Researcher: What surface does this nanobody cover on its target, the anti-sigma factor antagonist from a Planctomycetaceae bacterium?

The target sequence is: MSNESRITMQNEGDVLILEIQEPRISEGLVIEALSSELEIILQDSKYKKVLLDLHQVELMSSGMLSVLVRLYRELAERNGRFALCGVRPSVQKVFQITRLDQLFRIEPDVIYGISRLNK

The starting binder is: QVQLVESGGGLVQAGGSLRLSCAASGFTSSILLVGWYRQAPGKEREFVAAILWFVDITYYADSVKGRFTISRDNAKNTVYLQMNSLKPEDTAVYYCAVSSDFEVDSPESYDYWGQGTQVTVSS

Modeller: It covers a mostly helical patch that mixes hydrophobic side chains with arginines. Every structure and outcome here is a computed view of the interface, not a laboratory measurement. Numbering runs sequentially along each chain, without an antibody scheme.

In the binder's CDR1, Ser29 makes a backbone hydrogen bond with target Arg73, and Leu32 rests against target Ser66 and Arg70. In CDR2, Phe54 lies on target Val69 and Arg73, Thr58 has a backbone hydrogen bond with target Arg99, and Tyr59 leans on target Thr98 and bonds to its backbone. In CDR3, Ser100 and Phe102 make backbone hydrogen bonds with target Arg70 and Ser66, respectively, and Phe102 covers target Leu65, Thr98 and Leu100.

Researcher: Taking that as the current lead, what do binder mutations I57A, T58L, S100D and D101N do?

Modeller: They are predicted to weaken binding greatly. Binder Thr58 and Ser100 normally bond to target Arg99 and Arg70, while binder Ile57 and Asp101 only graze the surface. The candidate has no reliable placement, so the responsible mutation is unclear.

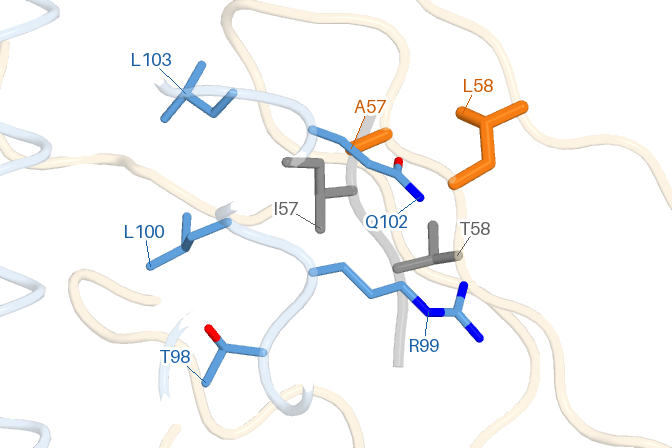
I57A and T58L are shown with old side chains in gray, new ones in orange and target residues, including Thr98 and Arg99, in blue. Each close-up shows one of several predicted models, with close polar atoms joined by dashes; the text follows the consensus of the predictions, so the two can differ.

Researcher: What about S30D, V55L, S100M and F102L?

Modeller: Predicted binding falls sharply, and no dependable complex emerges. Leucine keeps binder position 102 hydrophobic but removes the ring lying on target Leu65, Thr98 and Leu100. It may cover that patch poorly, though the other mutations could also matter.

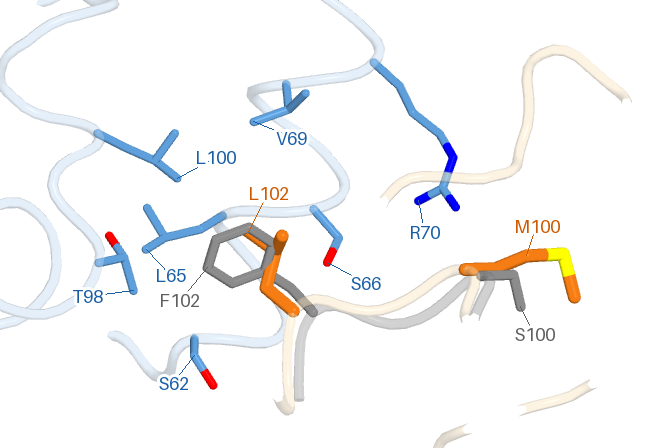
F102L and S100M appear with target Leu65, Ser66, Arg70 and Leu100.

Researcher: And F54H, I57V, D101N and F102Y?

Modeller: This set is also predicted to weaken binding greatly. Binder Phe54, on target Val69 and Arg73, and binder Phe102 both become more polar. Burying polar groups against hydrophobic surface is costly, a plausible explanation, although the new contacts are unresolved.

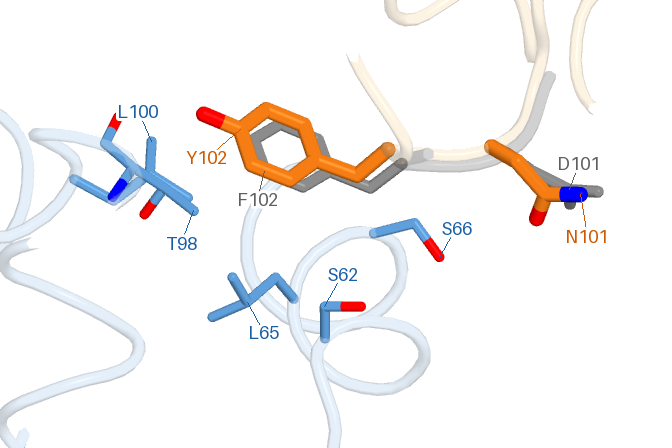
F102Y and D101N are drawn beside target Leu65, Ser66, Thr98 and Leu100.

Researcher: How does the candidate with L32S, F102Y and E103N fare?

Modeller: Much weaker binding is expected, with no clear docking arrangement. Serine removes most of the binder side chain resting on target Ser66 and Arg70, while tyrosine brings a hydroxyl toward the target's leucines. Either could hurt, but neither is isolated.

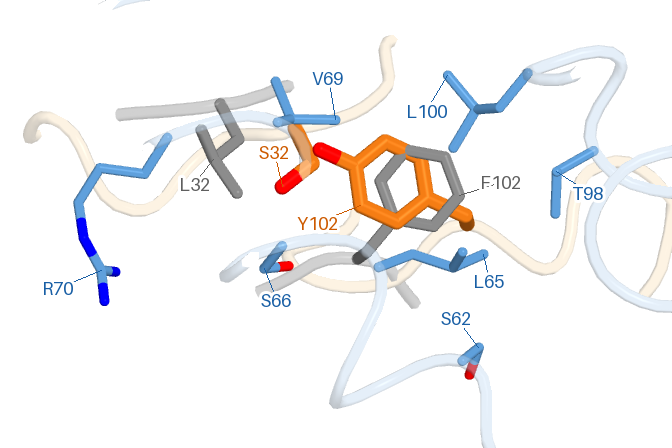
F102Y and L32S are shown with target Leu65, Ser66, Val69 and Arg70.

Researcher: What does I31T do alone?

Modeller: Predicted binding stays about the same, so it isn't kept. Binder Ile31 has no steady contact, whereas Thr31 makes a backbone hydrogen bond with target Arg73. An extra modelled bond need not bring a net gain.

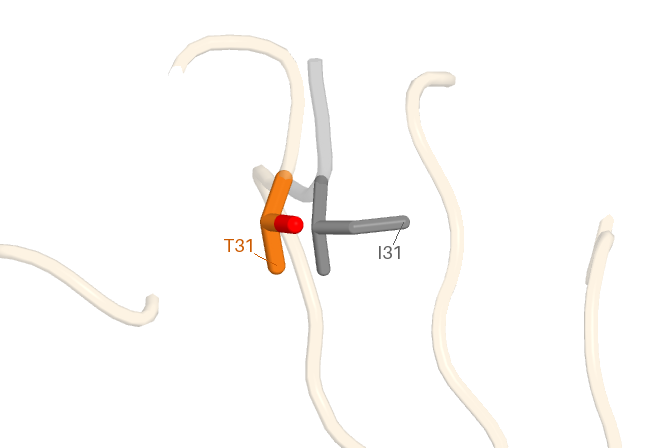
I31T is shown with no target residue close enough to draw.

Researcher: And I31T together with L32N, E103A and S109E?

Modeller: That is predicted to weaken binding. Binder Asn32 trades leucine's packing for a hydrogen bond to target Arg73, which binder Thr31 only brushes; the other mutated residues make no lasting contact. Binder Tyr59 and Phe102 gain packing on target Arg99 and Val69, but the CDR3 backbone bonds to target Arg70 and Ser66 disappear. The losses seem to outweigh the gains.

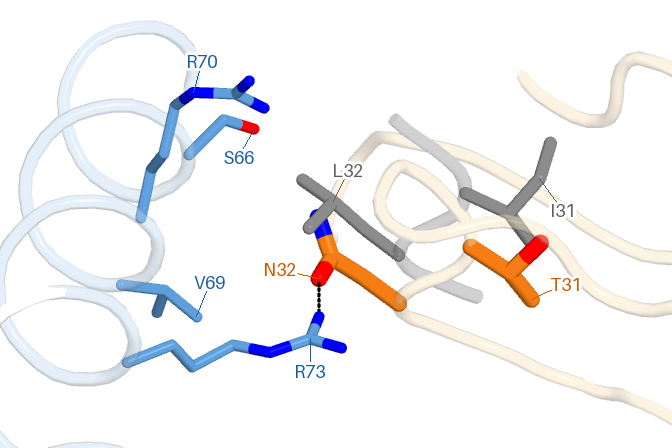
L32N and I31T appear alongside target Ser66, Val69, Arg70 and Arg73.

Researcher: What happens with V55T, Y59R and S100L?

Modeller: The prediction is a large loss of binding, without a trustworthy pose. Binder Tyr59, which engages target Thr98, becomes a positive residue near target Arg99, so repulsion is possible. Leucine at binder position 100 might also crowd target Arg70.

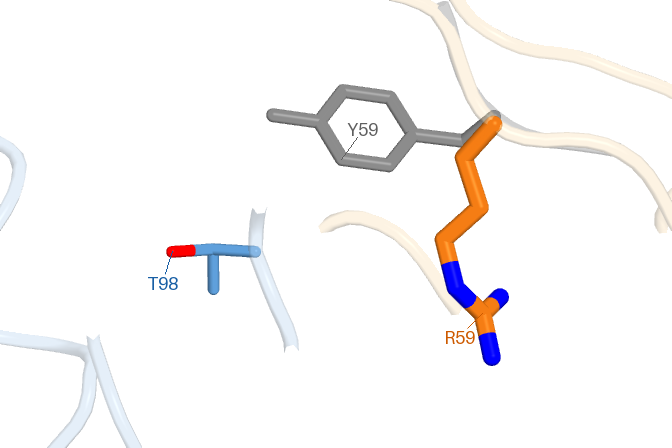
Y59R is shown near target Thr98, with the candidate laid onto the earlier design's pose.

Researcher: How about S29T, L32N and F102E?

Modeller: Together they are predicted to weaken binding severely. Binder Leu32 and Phe102 both lose their hydrophobic character, and glutamate probably suits target Leu65 and Leu100 poorly. The candidate's own contacts are too uncertain to read.

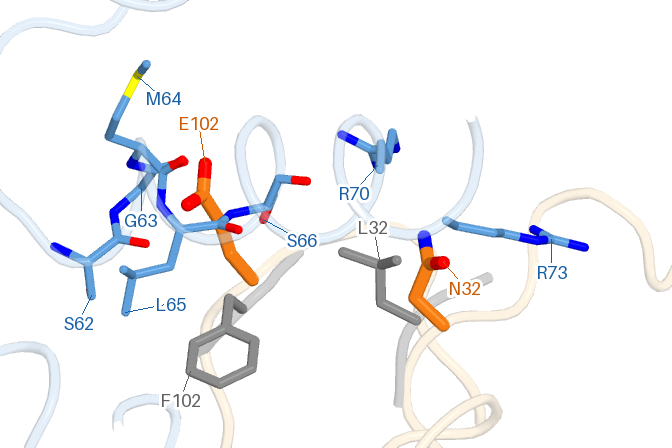
F102E and L32N are overlaid on the earlier design's pose beside target Leu65, Ser66, Arg70 and Arg73.

Researcher: What about S30A by itself?

Modeller: It leaves predicted binding essentially unchanged. Binder Ser30 skims target Arg70, and alanine skims both that residue and target Arg73, suggesting the hydroxyl contributes little. The starting design remains the current lead.

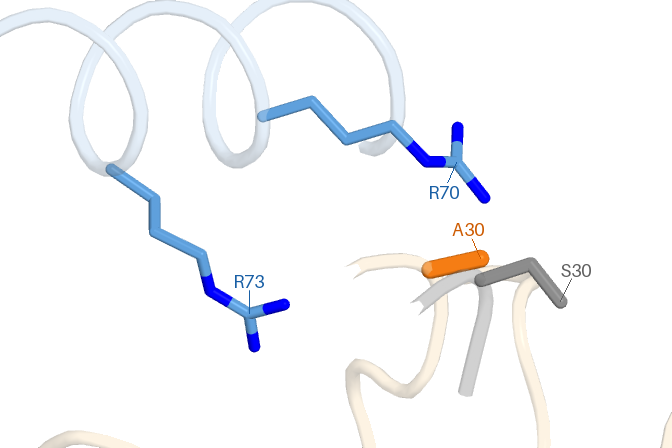
S30A is drawn with target Arg70 and Arg73.

Researcher: And S29A, S30R and F102Y?

Modeller: Binding is predicted to weaken markedly, and the binder finds no convincing position. Its new Arg30 would sit near target Arg70 and Arg73, possibly repelling them. F102Y recurs too, which is suggestive but not conclusive.

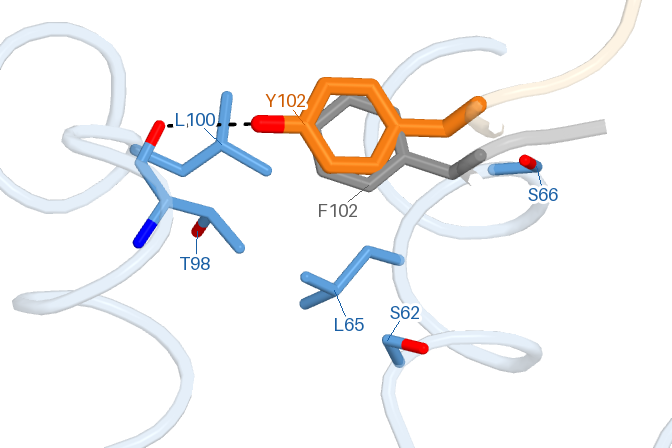
F102Y appears among target Ser62, Leu65, Ser66, Thr98 and Leu100.

Researcher: What does D101L do?

Modeller: It is predicted to strengthen binding, and this candidate becomes the current lead. Binder residue 101 only grazes target Ser66 before and after, while binder Tyr59 shifts its packing from target Thr98 to Arg99. These contacts don't explain the gain; an effect on CDR3's shape is one possibility.

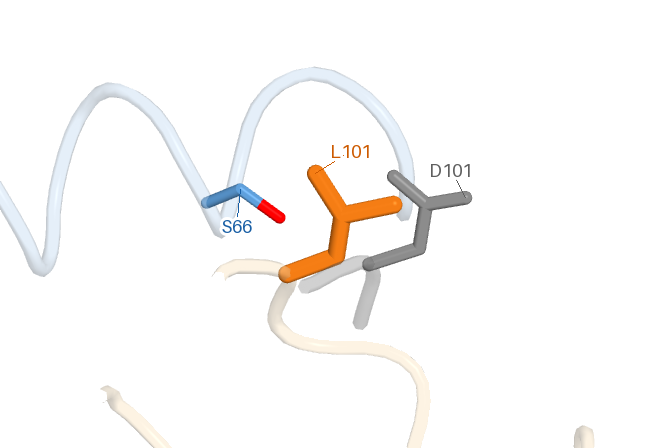
D101L is shown beside target Ser66.

Researcher: On that background, what about S30A, I57F, Y59W and S109A?

Modeller: Predicted binding strengthens again, and all four join the current lead. Binder Ile57 by now rests on target Gln102 and Leu103; the larger Phe57 also reaches target Arg99. Binder Trp59 keeps the bond to target Thr98's backbone but gives up packing on Arg99, and binder Val55 loses its packing on target Leu103. The new alanines contribute little direct contact. Broader aromatic coverage may help, but no single mutation can take the credit.

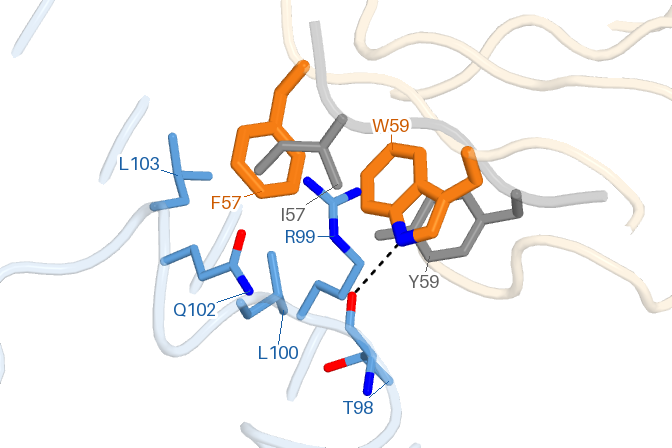
I57F and Y59W are drawn with target Thr98, Arg99, Gln102 and Leu103.

Researcher: How does L32Y fare?

Modeller: This mutation alone is predicted to weaken binding greatly. In the current lead, binder Leu32 nestles against target Ser66, Val69 and Arg70; with tyrosine, no reliable complex forms. The site may be too tight for the ring or unsuited to its hydroxyl. A preference for a medium hydrophobic side chain also fits the serine and asparagine candidates.

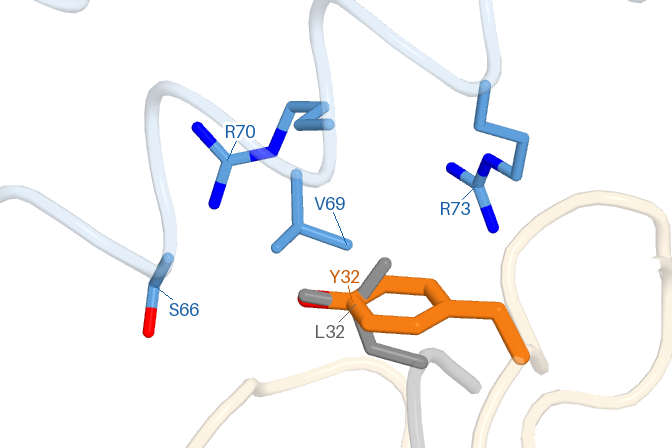
L32Y appears with target Ser66, Val69, Arg70 and Arg73.

Researcher: And S29E, S100N, L101V and F102E?

Modeller: A steep drop in binding is predicted, leaving the placement uncertain. Binder Phe102 now spans target Leu65, Ser66, Val69, Thr98 and Leu100. Despite the target's nearby arginines, glutamate here would face largely nonpolar surface, a likely contributor.

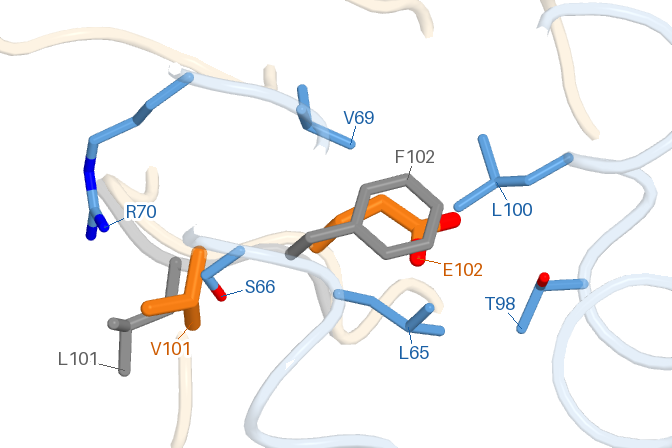
F102E and L101V are laid onto the earlier design's pose near target Leu65, Ser66, Val69 and Leu100.

Researcher: What comes of S29Y, I31E and W59H?

Modeller: They are predicted to weaken binding substantially. In the current lead, binder Ser29 and Ile31 make backbone hydrogen bonds with target Arg73, and binder Trp59 bonds to target Thr98. New side chains might disturb that geometry, but without a credible pose the cause stays open.

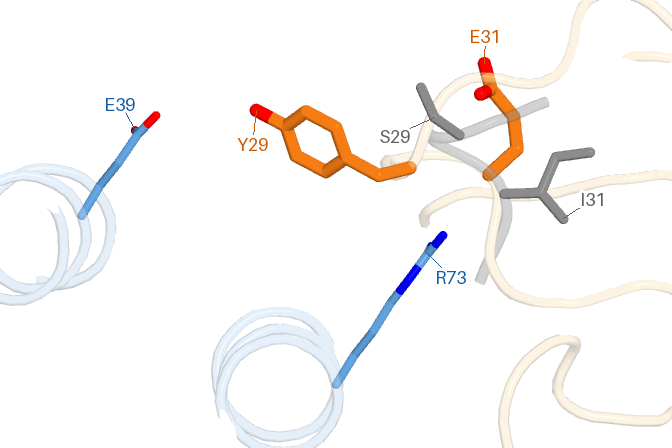
S29Y and I31E are superimposed on the earlier design's pose with target Glu39 and Arg73.

Researcher: What about F57R, T58S, L101A and F102Y?

Modeller: Modelled binding is far weaker, with no settled arrangement. Arginine replaces the binder ring lying on target Arg99, Gln102 and Leu103, potentially exchanging packing for repulsion. The candidate also gives up the favorable Leu101 and carries Tyr102, so several causes are plausible.

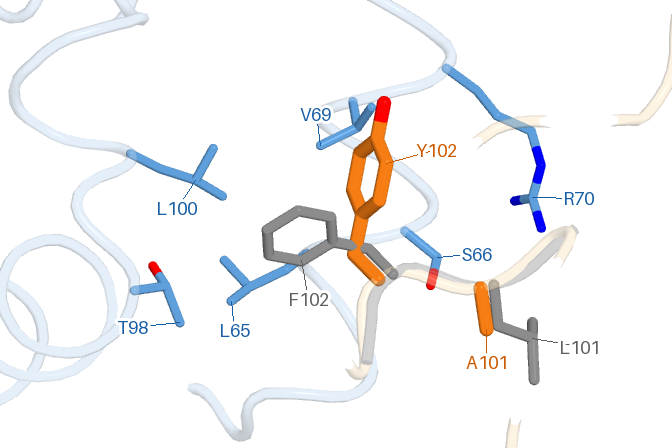
F102Y and L101A are shown on the earlier design's pose with target Leu65, Ser66, Val69 and Leu100.

Researcher: And S100A, V104I and S106E?

Modeller: These are predicted to strengthen binding, and all are kept. Binder Ala100 preserves serine's backbone hydrogen bond with target Arg70, so that bond needs no hydroxyl. Binder positions 104 and 106 have no stable target contact before or after, leaving the gain unexplained by contacts.

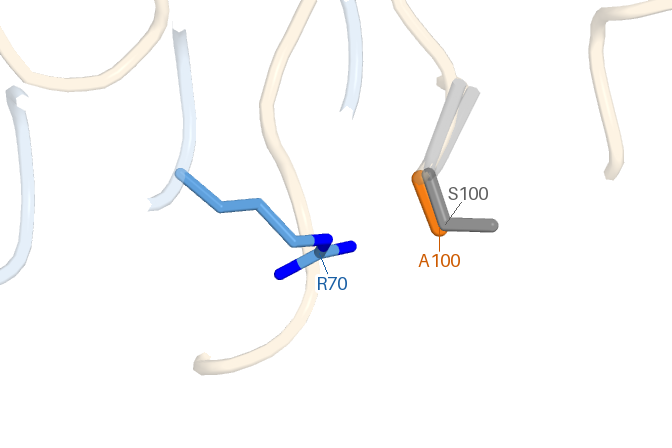
S100A is drawn next to target Arg70.

Researcher: Which design comes out best overall?

Modeller: That last candidate, carrying S30A, I57F, Y59W, S100A, D101L, V104I, S106E and S109A. It is predicted to bind far more strongly than the start, though confidence in its interface is moderate.

Its sequence is: QVQLVESGGGLVQAGGSLRLSCAASGFTSAILLVGWYRQAPGKEREFVAAILWFVDFTWYADSVKGRFTISRDNAKNTVYLQMNSLKPEDTAVYYCAVSALFEIDEPEAYDYWGQGTQVTVSS

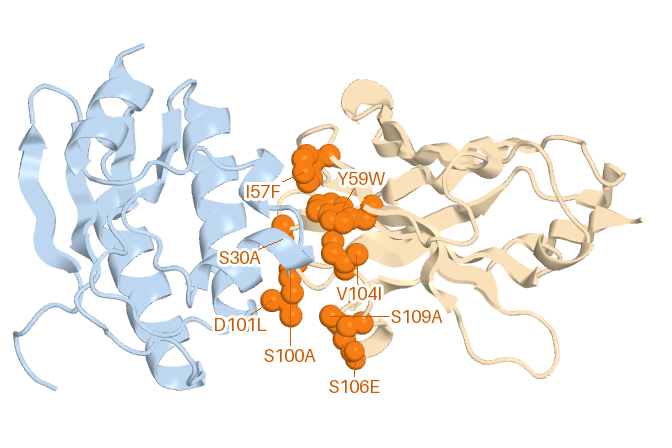
The whole final complex shows the target in pale blue, the binder in pale orange and side chains differing from the start as orange spheres.

Researcher: So what does this target want from a binder?

Modeller: The predictions favor hydrophobic packing supported by backbone hydrogen bonds. Binder Phe102 covers the patch around target Leu65, Val69 and Leu100; every candidate replacing it fares much worse, although always with other mutations. A medium aliphatic side chain, binder Leu32, suits target Val69 and Arg70. Aromatic rings suit binder position 54, against target Val69, Tyr72 and Arg73, and position 57, against target Arg99, Gln102 and Leu103.

The target's arginines also take part in backbone hydrogen bonds: Arg73 with binder Ser29 and Ile31, Arg99 with binder Thr58, and Arg70 with binder Ala100, where a small residue appears preferable. Tyrosine or tryptophan at binder position 59 can bond to target Thr98's backbone, and leucine is favored over aspartate at binder position 101.

The clearest thing to avoid is tyrosine at binder position 32. More tentatively, since the evidence comes from combined mutations, the predictions disfavor polar replacements at the packing positions, larger residues at binder position 100, and new arginines near the target's own.